# Two Helices on an ATPase: A Case Study in Recognition

The target is an AAA family ATPase from *Campylobacter helveticus*, and the binder is a minibinder of 70 residues.

Target sequence: MIFIIGGESHTGKSLLAQNLLRKTSFPYLSLDLIKMGFVKLKNPPFKVDEDEKIANFFAPFLNNFIQSALENQQNYIIEGVYLRPKKLQKWLKNDECKILFFYFFLRRILNKIMR

Starting binder, the first baseline: PELTEEEYREQARRFARNVRVAVPLIRESGISPSREEIEEQARRQVSDFLPELSSEQVERIVELVMERLA

Predicted complex (target, then binder):
């Protein structure tokens, strides 16, 4: 079972992903953390602010990661802002993938929690 | 692209399944989404994941999603 969590603003999205982590205890893959791992290499494949280059770099990596994880019956929560819907279309038909993109609820959730 | 009635229903099934997971997470964060907010959430997901579809095709899928969530 793979949960893919994307959408607008990453701070509220992380809070929703943490609720899912608490319920499932699945391994949590933060794309922001992975991005920083690549940026800090001696010869990084992208700079920290090259969002489209980062998303294009992650797309084939994530598709291969999801495929391998499903083949090995592994569970993951994958969360980040570098997730692109049209690069993830093939996973819509896989019952072992849940794709959760949050668009406008994230701002309401953040406002409520921070008040 | 042209979709059959069965293809419309299959897409609605896929998106409704995802919405059924998302709504409880939103509620656990202290937000009670209205039917209209859930519908707009679904509309944006369908549009983003199926960008080749027209607005009429998207709305037809969203209507079926909302029926499955009732």
């Amino acid at each position: 079972m793979i949960f893919i969590i994307g959408g607008e603003s990453h701070t509220g999205k992380s809070l929703l992903a943490q609720n899912l982590l608490r319920k499932t205890s699945f391994p949590y893959l933060s794309l922001d953390l992975i991005k920083m791992g690549f940026v800090k290499l001696k010869n990084p494949p992208f700079k920290v602010d090259e969002d489209e280059k980062i998303a294009n770099f992650f797309a084939p990596f994530l598709n291969n990661f999801i495929q391998s994880a499903l083949e090995n019956q592994q569970n993951y929560i994958i969360e980040g802002v570098y997730l692109r819907p049209k690069k993830l279309q093939k996973w819509l038909k896989n019952d072992e993938c849940k794709i959760l993109f949050f668009y406008f609820f994230l701002r309401r959730i953040l406002n409520k929690i921070m008040r | 692209p042209e979709l059959t009635e069965e293809e419309y229903r299959e897409q609605a099934r896929r998106f409704a399944r995802n919405v059924r997971v998302a709504v409880p997470l939103i509620r656990e964060s202290g937000i009670s989404p209205s039917r209209e907010e859930i519908e707009e959430q679904a509309r944006r997901q369908v549009s983003d994941f199926l960008p080749e579809l027209s607005s009429e095709q998207v709305e037809r899928i969203v209507e079926l999603v909302m029926e499955r969530l009732a």

Every structure and every binding outcome described here is computed, not measured at the bench.

## Helix 2 against the 101–105 segment

Trial 1 makes two edits in the binder's helix 2: glutamine 41 to tryptophan and phenylalanine 49 to threonine. Gln41 hydrogen-bonds to the backbone of the target's Phe101 and Tyr103 and rests on Phe105. Phe49 covers the target's Pro85, Leu88, Leu92, Ile99 and Phe101, while its own backbone hydrogen-bonds to Gln89. The pair is predicted to be tolerated, with no real change, and the baseline stays. Trp41 spreads over Leu100, Phe101, Tyr103 and Phe105 but keeps only the bond to Phe101. Thr49 retains Pro85, Leu92 and the Gln89 bond. Perhaps the broad aromatic contact of Trp41 offsets what the smaller Thr49 gives up.

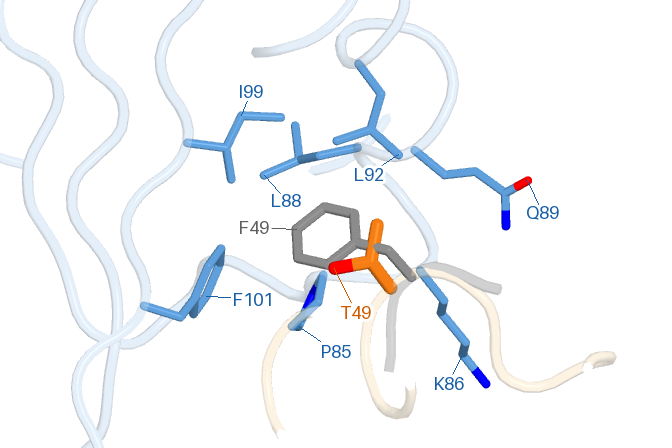
Phenylalanine 49 to threonine near the target's Pro85, Leu88, Leu92 and Phe101, with the old side chain gray, the new one orange and the target's residues blue. The close-ups each come from a single predicted structure, whose polar contacts are dashed; the description keeps to bonds found in a majority of the models.

Trial 2 stays on helix 2, with glutamate 40 to glutamine and arginine 44 to phenylalanine. Glu40 lies against the target's Phe104, and Arg44 against Tyr103. The double edit ranks level with the baseline, which is kept. Gln40 still meets Phe104, and Phe44 touches both Tyr103 and Phe104. Aromatic neighbors can probably accept either kind of side chain here, since the old contacts survive.

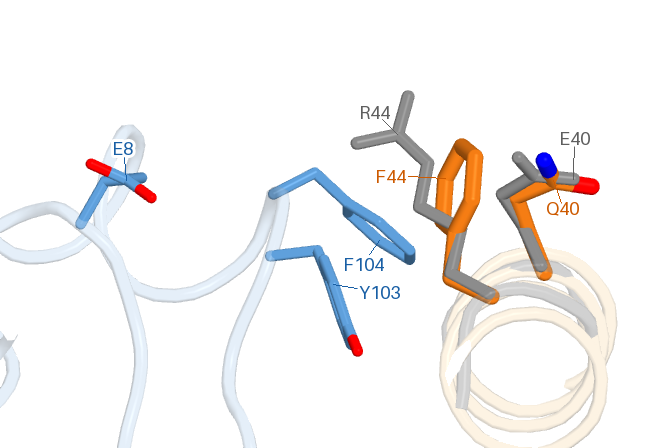
Glutamate 40 to glutamine and arginine 44 to phenylalanine, beside the target's Glu8, Tyr103 and Phe104.

## The middle of helix 1 and the end of helix 2

Trial 3 combines leucine 25 to tyrosine, in helix 1, with phenylalanine 49 to valine. Leu25 sits on the target's Leu20; Phe49 fills the apolar patch described in trial 1. The variant is computed to be strongly unfavorable, so the baseline holds. The model gives neither new side chain a trustworthy position, and the contacts cannot say which edit does the harm.

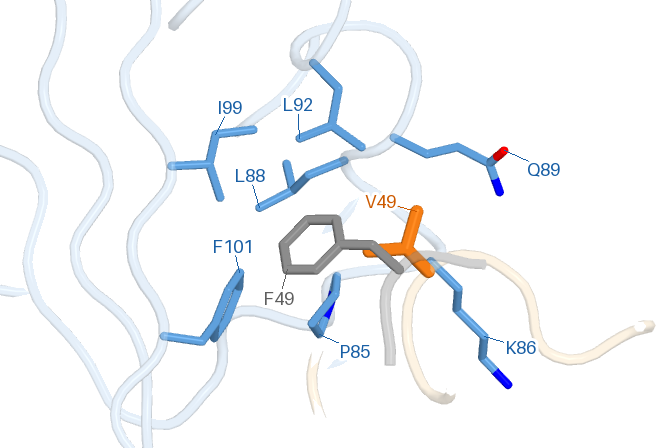
Phenylalanine 49 to valine, near the target's Pro85, Leu88, Leu92, Ile99 and Phe101.

Trial 4 changes neighbors in helix 1: leucine 25 to histidine and isoleucine 26 to valine. Leu25 again starts on Leu20, and Ile26 on the target's Phe102 and Phe105. This pair is expected to be a much weaker binder, and the baseline is unchanged. Again neither new residue is placed reliably. Histidine is more polar than leucine, which may suit the apolar Leu20 poorly, but the effect of Val26 is not separated out.

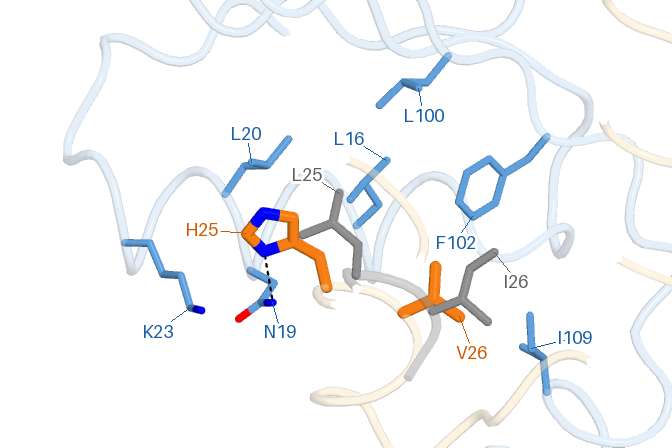
Leucine 25 to histidine and isoleucine 26 to valine, near the target's Leu16, Leu20 and Phe102.

## The loop after helix 2 and the facing strand

Trial 5 pairs glutamine 45 to threonine, in helix 2, with leucine 50 to phenylalanine, in the loop that follows. Gln45 leans on the target's Tyr103, while Leu50 makes only slight contact with Gln89. Together the edits are superior by the score, and both enter the baseline. Thr45 merely grazes Phe101 and Tyr103, whereas Phe50 covers Gln89 and Leu92. The larger aromatic surface of Phe50 is a plausible source of the gain, though no variant isolates it.

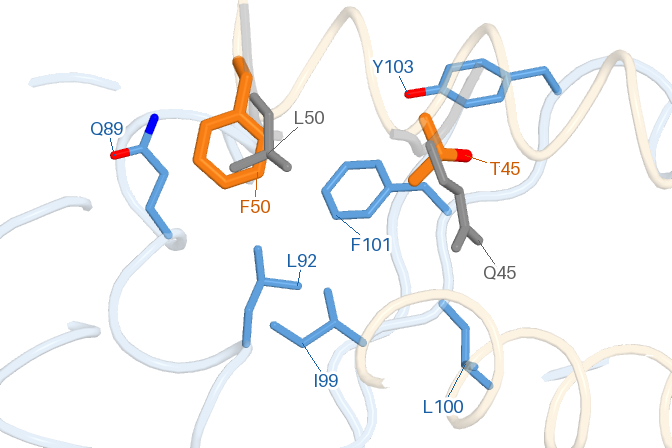
Glutamine 45 to threonine and leucine 50 to phenylalanine, near the target's Gln89, Leu92, Phe101 and Tyr103.

Trial 6 edits both helices: isoleucine 26 to serine and glutamine 41 to asparagine. Ile26 rests on the target's Phe102 and Phe105; Gln41 bonds to the backbone of Phe101 and touches Tyr103 and Phe105. The pair is predicted to be advantageous, and both edits join the baseline. Ser26 has little contact left, while Asn41 bonds to the backbone of both Phe101 and Tyr103 and lies on Phe104 and Phe105. That extra hydrogen bond may help, but the two edits are not tested apart.

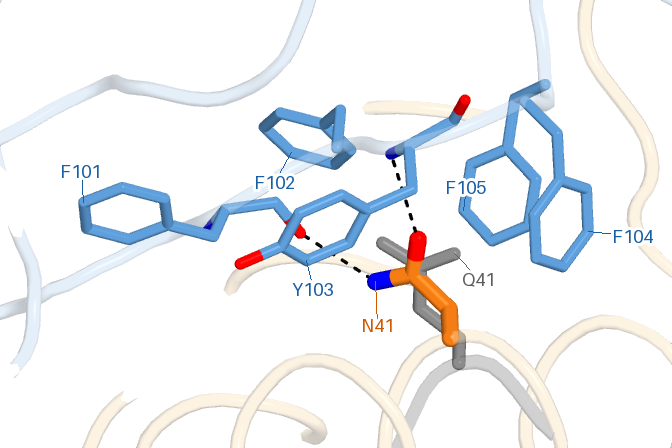
Glutamine 41 to asparagine, along the target's Phe101, Tyr103, Phe104 and Phe105.

## Asparagine 18 and the end of helix 1

Trial 7 takes asparagine 18 to aspartate, in helix 1, and isoleucine 31 to leucine, in the loop between the helices. Asn18 bonds to the backbone of the target's Ile99 and rests on its side chain; Ile31 touches Phe105 and Ile109. The variant ranks worse, so the baseline stands. Asp18 keeps the bond and adds contact with Lys98, while Leu31 trades Ile109 for Leu16. The contacts do not explain the loss.

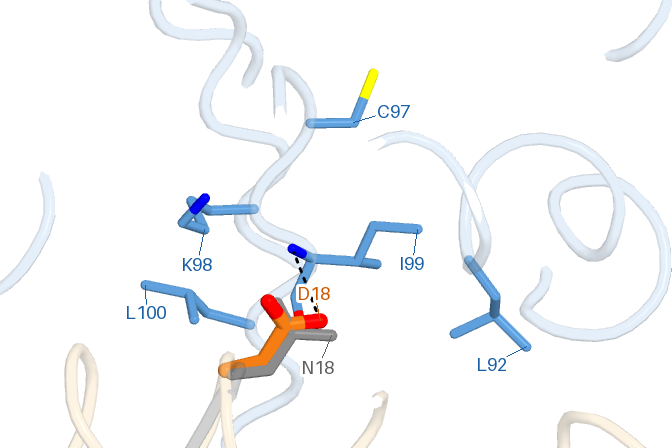
Asparagine 18 to aspartate, near the target's Lys98, Ile99 and Leu100.

Trial 8 sets serine 29 to tryptophan, in helix 1, beside glutamate 37 to valine, at helix 2. Ser29 hydrogen-bonds to the target's Asn19 and touches Leu15 and Leu16; Glu37 forms a salt bridge with Arg108. The result is predicted to be badly damaging, and neither edit is kept. Trp29 meets Leu15 and Asn19 without the hydrogen bond, and Val37 only brushes Phe104. Loss of the charge pairing with Arg108 is one likely cost, since valine is uncharged.

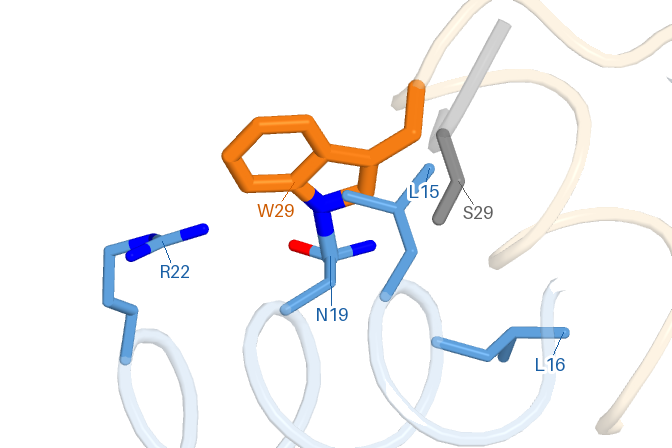
Serine 29 to tryptophan, near the target's Leu15, Leu16 and Asn19.

Trial 9 returns to asparagine 18 to aspartate, now with serine 32 to asparagine in the loop. Asn18 holds Ile99 as before, and the backbone of residue 32 hydrogen-bonds to the target's Arg108. The pair is inferior by the score, and the baseline remains. Asp18 shows the same contacts as in trial 7, and Asn32 preserves its backbone bond. Asp18 is common to both losses, so a charge may be unwelcome here, although it is never tested alone.

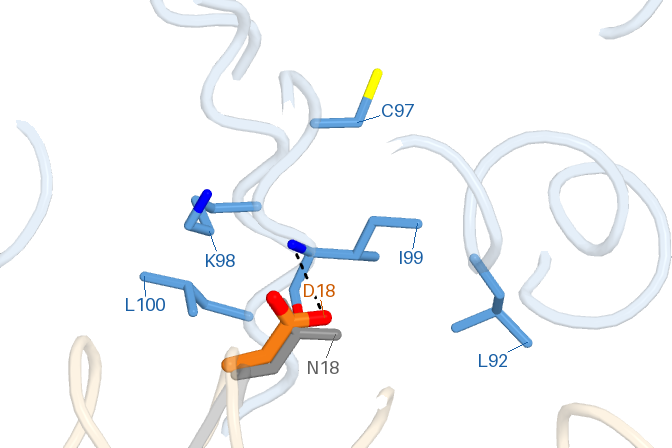
Asparagine 18 to aspartate, near the target's Leu92, Lys98 and Ile99.

## The inner face of helix 1

Trial 10 places two leucines in helix 1: alanine 22 to leucine and serine 26 to leucine. Ala22 sits on the target's Phe102, and Ser26 has only faint contact with Leu16, Phe102 and Phe105. The outcome is neutral, and the baseline is retained. Leu22 now meets Leu100, and Leu26 takes up Phe102. The extra apolar contact appears to bring no net benefit.

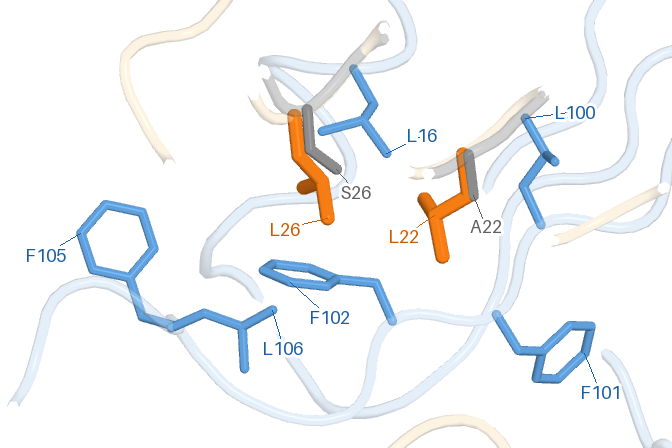
Alanine 22 to leucine and serine 26 to leucine, near the target's Leu16, Leu100, Phe102 and Phe105.

Trial 11 joins arginine 17 to tryptophan, in helix 1, with glutamate 40 to tyrosine, in helix 2. Arg17 forms a salt bridge with the target's Asp95 and bonds to the backbone of Leu92, despite lying close to the like-charged Lys98; Glu40 rests on Phe104. The variant ranks far worse, and the baseline is untouched. Trp17 turns to Phe3, Lys98 and Leu100, and Tyr40 scarcely reaches Tyr103. Tryptophan cannot replace the charge that pairs with Asp95, which probably matters.

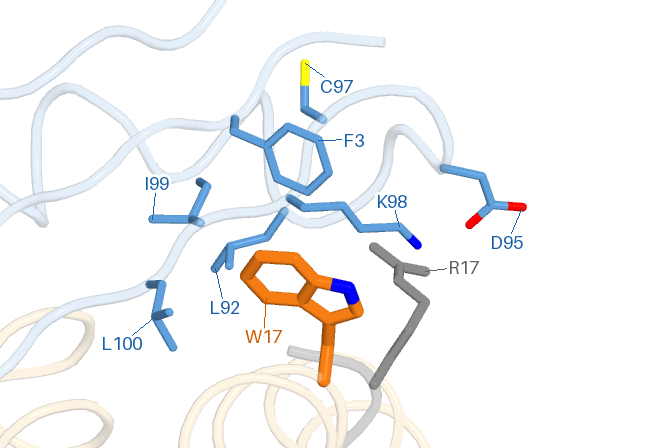
Arginine 17 to tryptophan, near the target's Phe3, Asp95, Lys98 and Leu100.

Trial 12 combines asparagine 18 to leucine with glutamate 37 to glutamine. Asn18 bonds to the backbone of Ile99, and Glu37 pairs with Arg108. The double edit is computed to be unfavorable, and the baseline persists. Leu18 gains contact with Lys98 and Leu100 but loses the hydrogen bond; Gln37 loses the salt bridge and only skims Phe104 and Phe105. The likely cost is in these lost polar links, in unknown shares.

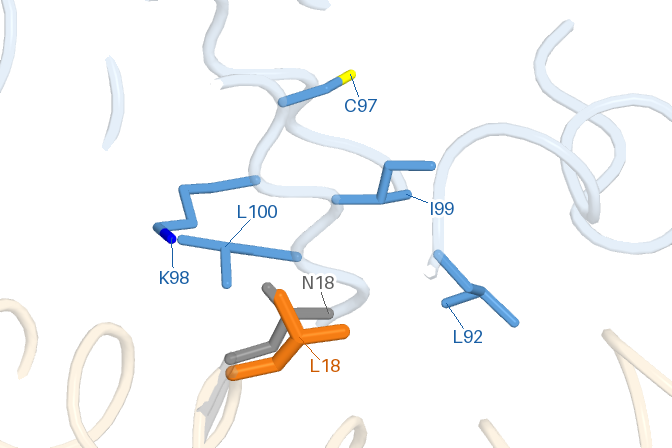
Asparagine 18 to leucine, near the target's Lys98, Ile99 and Leu100.

## Phenylalanine 49 and its neighbors

Trial 13 changes phenylalanine 49 to lysine and phenylalanine 50 to leucine. Phe49 covers the patch from Pro85 to Phe101, and Phe50 lies on Gln89 and Leu92. The pair is expected to be a far weaker binder, so the baseline is kept. The model settles on no dependable position for either residue. A charged lysine probably fits poorly against so apolar a patch.

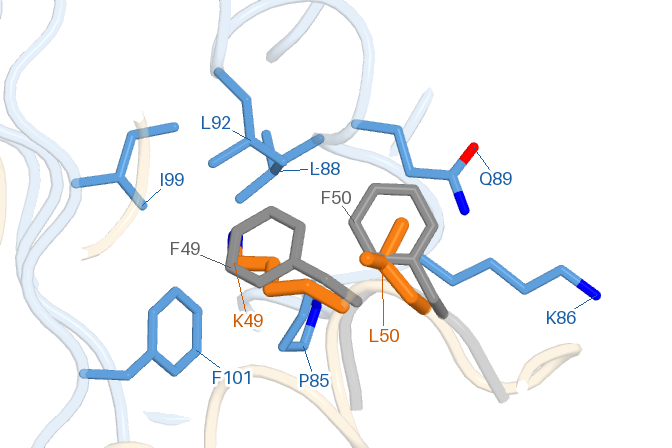
Phenylalanine 49 to lysine and phenylalanine 50 to leucine, laid onto the earlier design's pose near the target's Pro85, Leu88, Gln89 and Leu92.

Trial 14 tries threonine 45 to lysine with phenylalanine 49 to tyrosine, both in helix 2. Thr45 has little contact with Phe101 and Tyr103, while Phe49 holds its usual patch. The outcome is strongly unfavorable by prediction, and the baseline stays. Neither new side chain can be located with confidence, so the contacts leave the cause open.

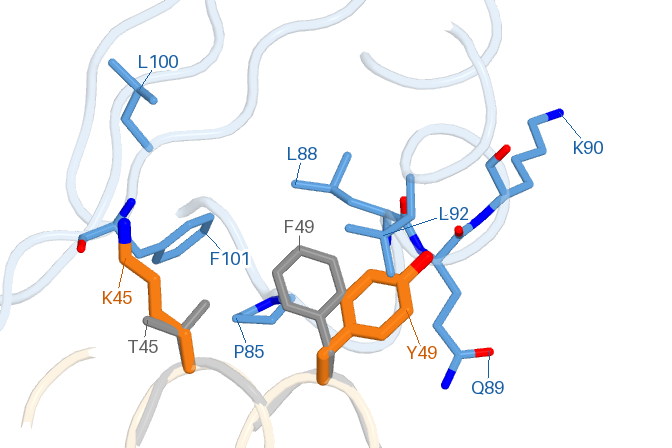
Threonine 45 to lysine and phenylalanine 49 to tyrosine, laid onto the earlier design's pose near the target's Pro85, Leu88, Leu92 and Phe101.

Trial 15 pairs phenylalanine 49 to isoleucine with proline 51 to glutamate, in the loop. Pro51 rests on the target's Lys86. The variant is inferior by a wide margin in the score, and the baseline is retained. Ile49 keeps Pro85, Gln89 and Leu92 but loses Leu88, Ile99 and Phe101, while Glu51 gains a salt bridge with Lys86. The lost apolar contact may contribute, yet Thr49 in trial 1 touches the same reduced set without such a penalty, so contacts alone do not settle it.

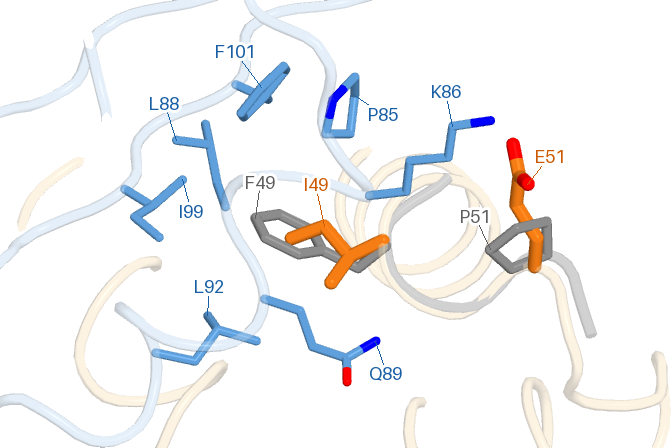
Phenylalanine 49 to isoleucine and proline 51 to glutamate, near the target's Pro85, Lys86, Leu88 and Leu92.

## Charges around the rim

Trial 16 makes isoleucine 38 to proline and arginine 44 to glutamate, both in helix 2. Ile38 barely meets the target's Phe105; Arg44 pairs with Glu8 and lies on Tyr103. This variant ranks far below the baseline, which holds. Neither residue is placed credibly. Glu44 would put like charge near Glu8, a probable penalty, but proline can also disturb a helix, and the two effects are not separated.

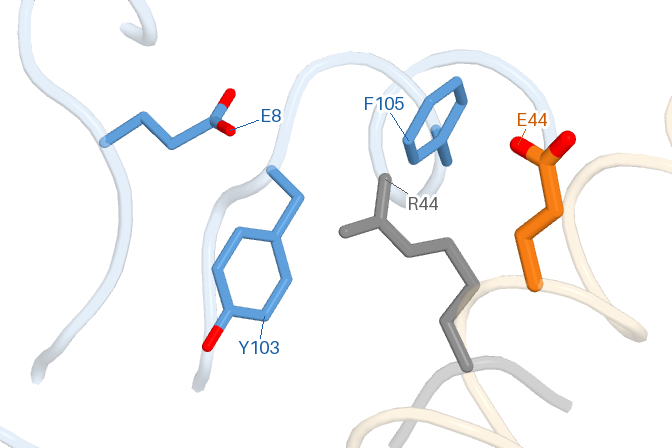
Arginine 44 to glutamate, near the target's Glu8, Tyr103 and Phe105.

Trial 17 changes arginine 14 to lysine and arginine 17 to glutamine, in helix 1. Arg14 rests on the target's Leu92 and Lys93, and Arg17 pairs with Asp95. Together they are predicted to be severely damaging, leaving the baseline as it was. Lys14 stays on Lys93 and forms its own salt bridge with Asp95, but Gln17 has only marginal contact with Asp95 and Lys98. Neutral glutamine cannot keep Arg17's salt bridge, and Lys14 seems not to compensate.

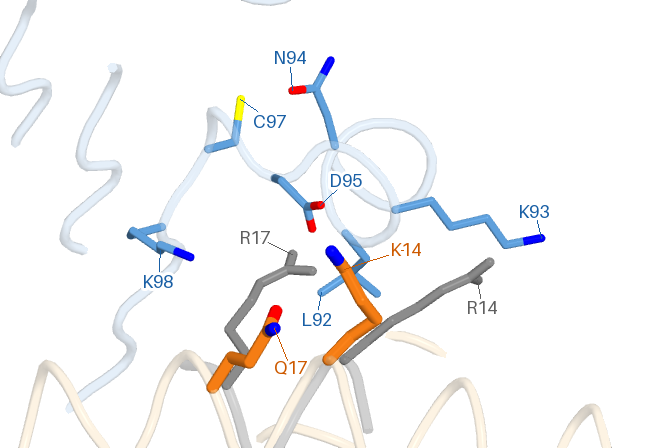
Arginine 14 to lysine and arginine 17 to glutamine, near the target's Leu92, Lys93, Asp95 and Lys98.

Trial 18 makes arginine 14 to leucine and glutamate 37 to aspartate. Arg14 lies on Leu92 and Lys93; Glu37 pairs with Arg108. The result is about even with the baseline, which is not replaced. Leu14 touches the same two residues, and Asp37 keeps the salt bridge while resting on Phe105. Retaining the negative charge at 37 plausibly explains the tolerance.

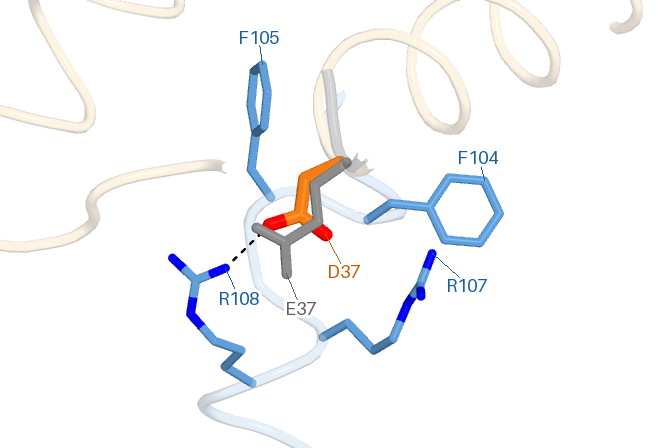
Glutamate 37 to aspartate, near the target's Phe104, Phe105 and Arg108.

## What this target wants from a binder

The best design is the baseline set in trial 6. It carries serine 26, asparagine 41, threonine 45 and phenylalanine 50, and is predicted to be far better than the start.

Final binder: PELTEEEYREQARRFARNVRVAVPLSRESGISPSREEIEENARRTVSDFFPELSSEQVERIVELVMERLA

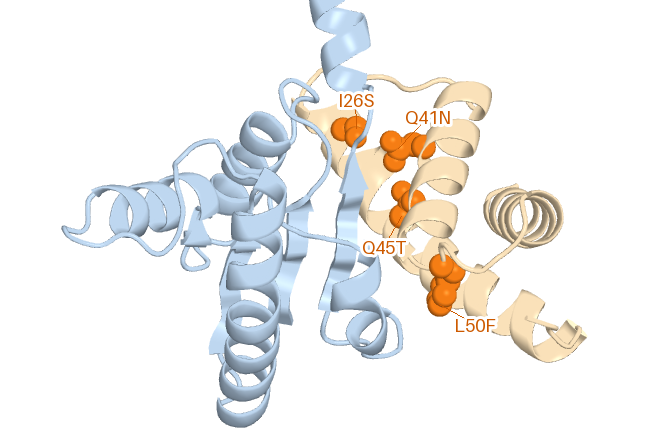
The whole final complex, with the target pale blue, the binder pale orange and the side chains that differ from the start shown as orange spheres.

The predictions favor an apolar anchor at the end of helix 2. Phe49 covers Pro85, Leu88, Leu92, Ile99 and Phe101, and Phe50 extends that cover. Valine, lysine, tyrosine and isoleucine at 49 all appear in heavily losing pairs; threonine, tried before Phe50 was present, is the exception.

In helix 1, they favor arginine at 17 to pair with Asp95, and neutral, polar asparagine at 18 to bond with the backbone of Ile99. Leucine at 25 also looks worth keeping, though both of its replacements were tested alongside other edits.

In helix 2, a negative charge at 37 suits Arg108: aspartate is tolerated, while valine and glutamine occur in losing pairs. Asn41 suits the exposed backbone of Phe101 and Tyr103. Positions 14 and 40 seem more permissive, since Leu14 and Gln40 cost nothing noticeable. Position 44 accepts phenylalanine in the starting design, but glutamate near Glu8 is best avoided.

The broader caution is against giving up a salt bridge or backbone hydrogen bond for apolar bulk. Because every trial changes two residues, these lessons remain inferences about positions, not proven effects of single edits.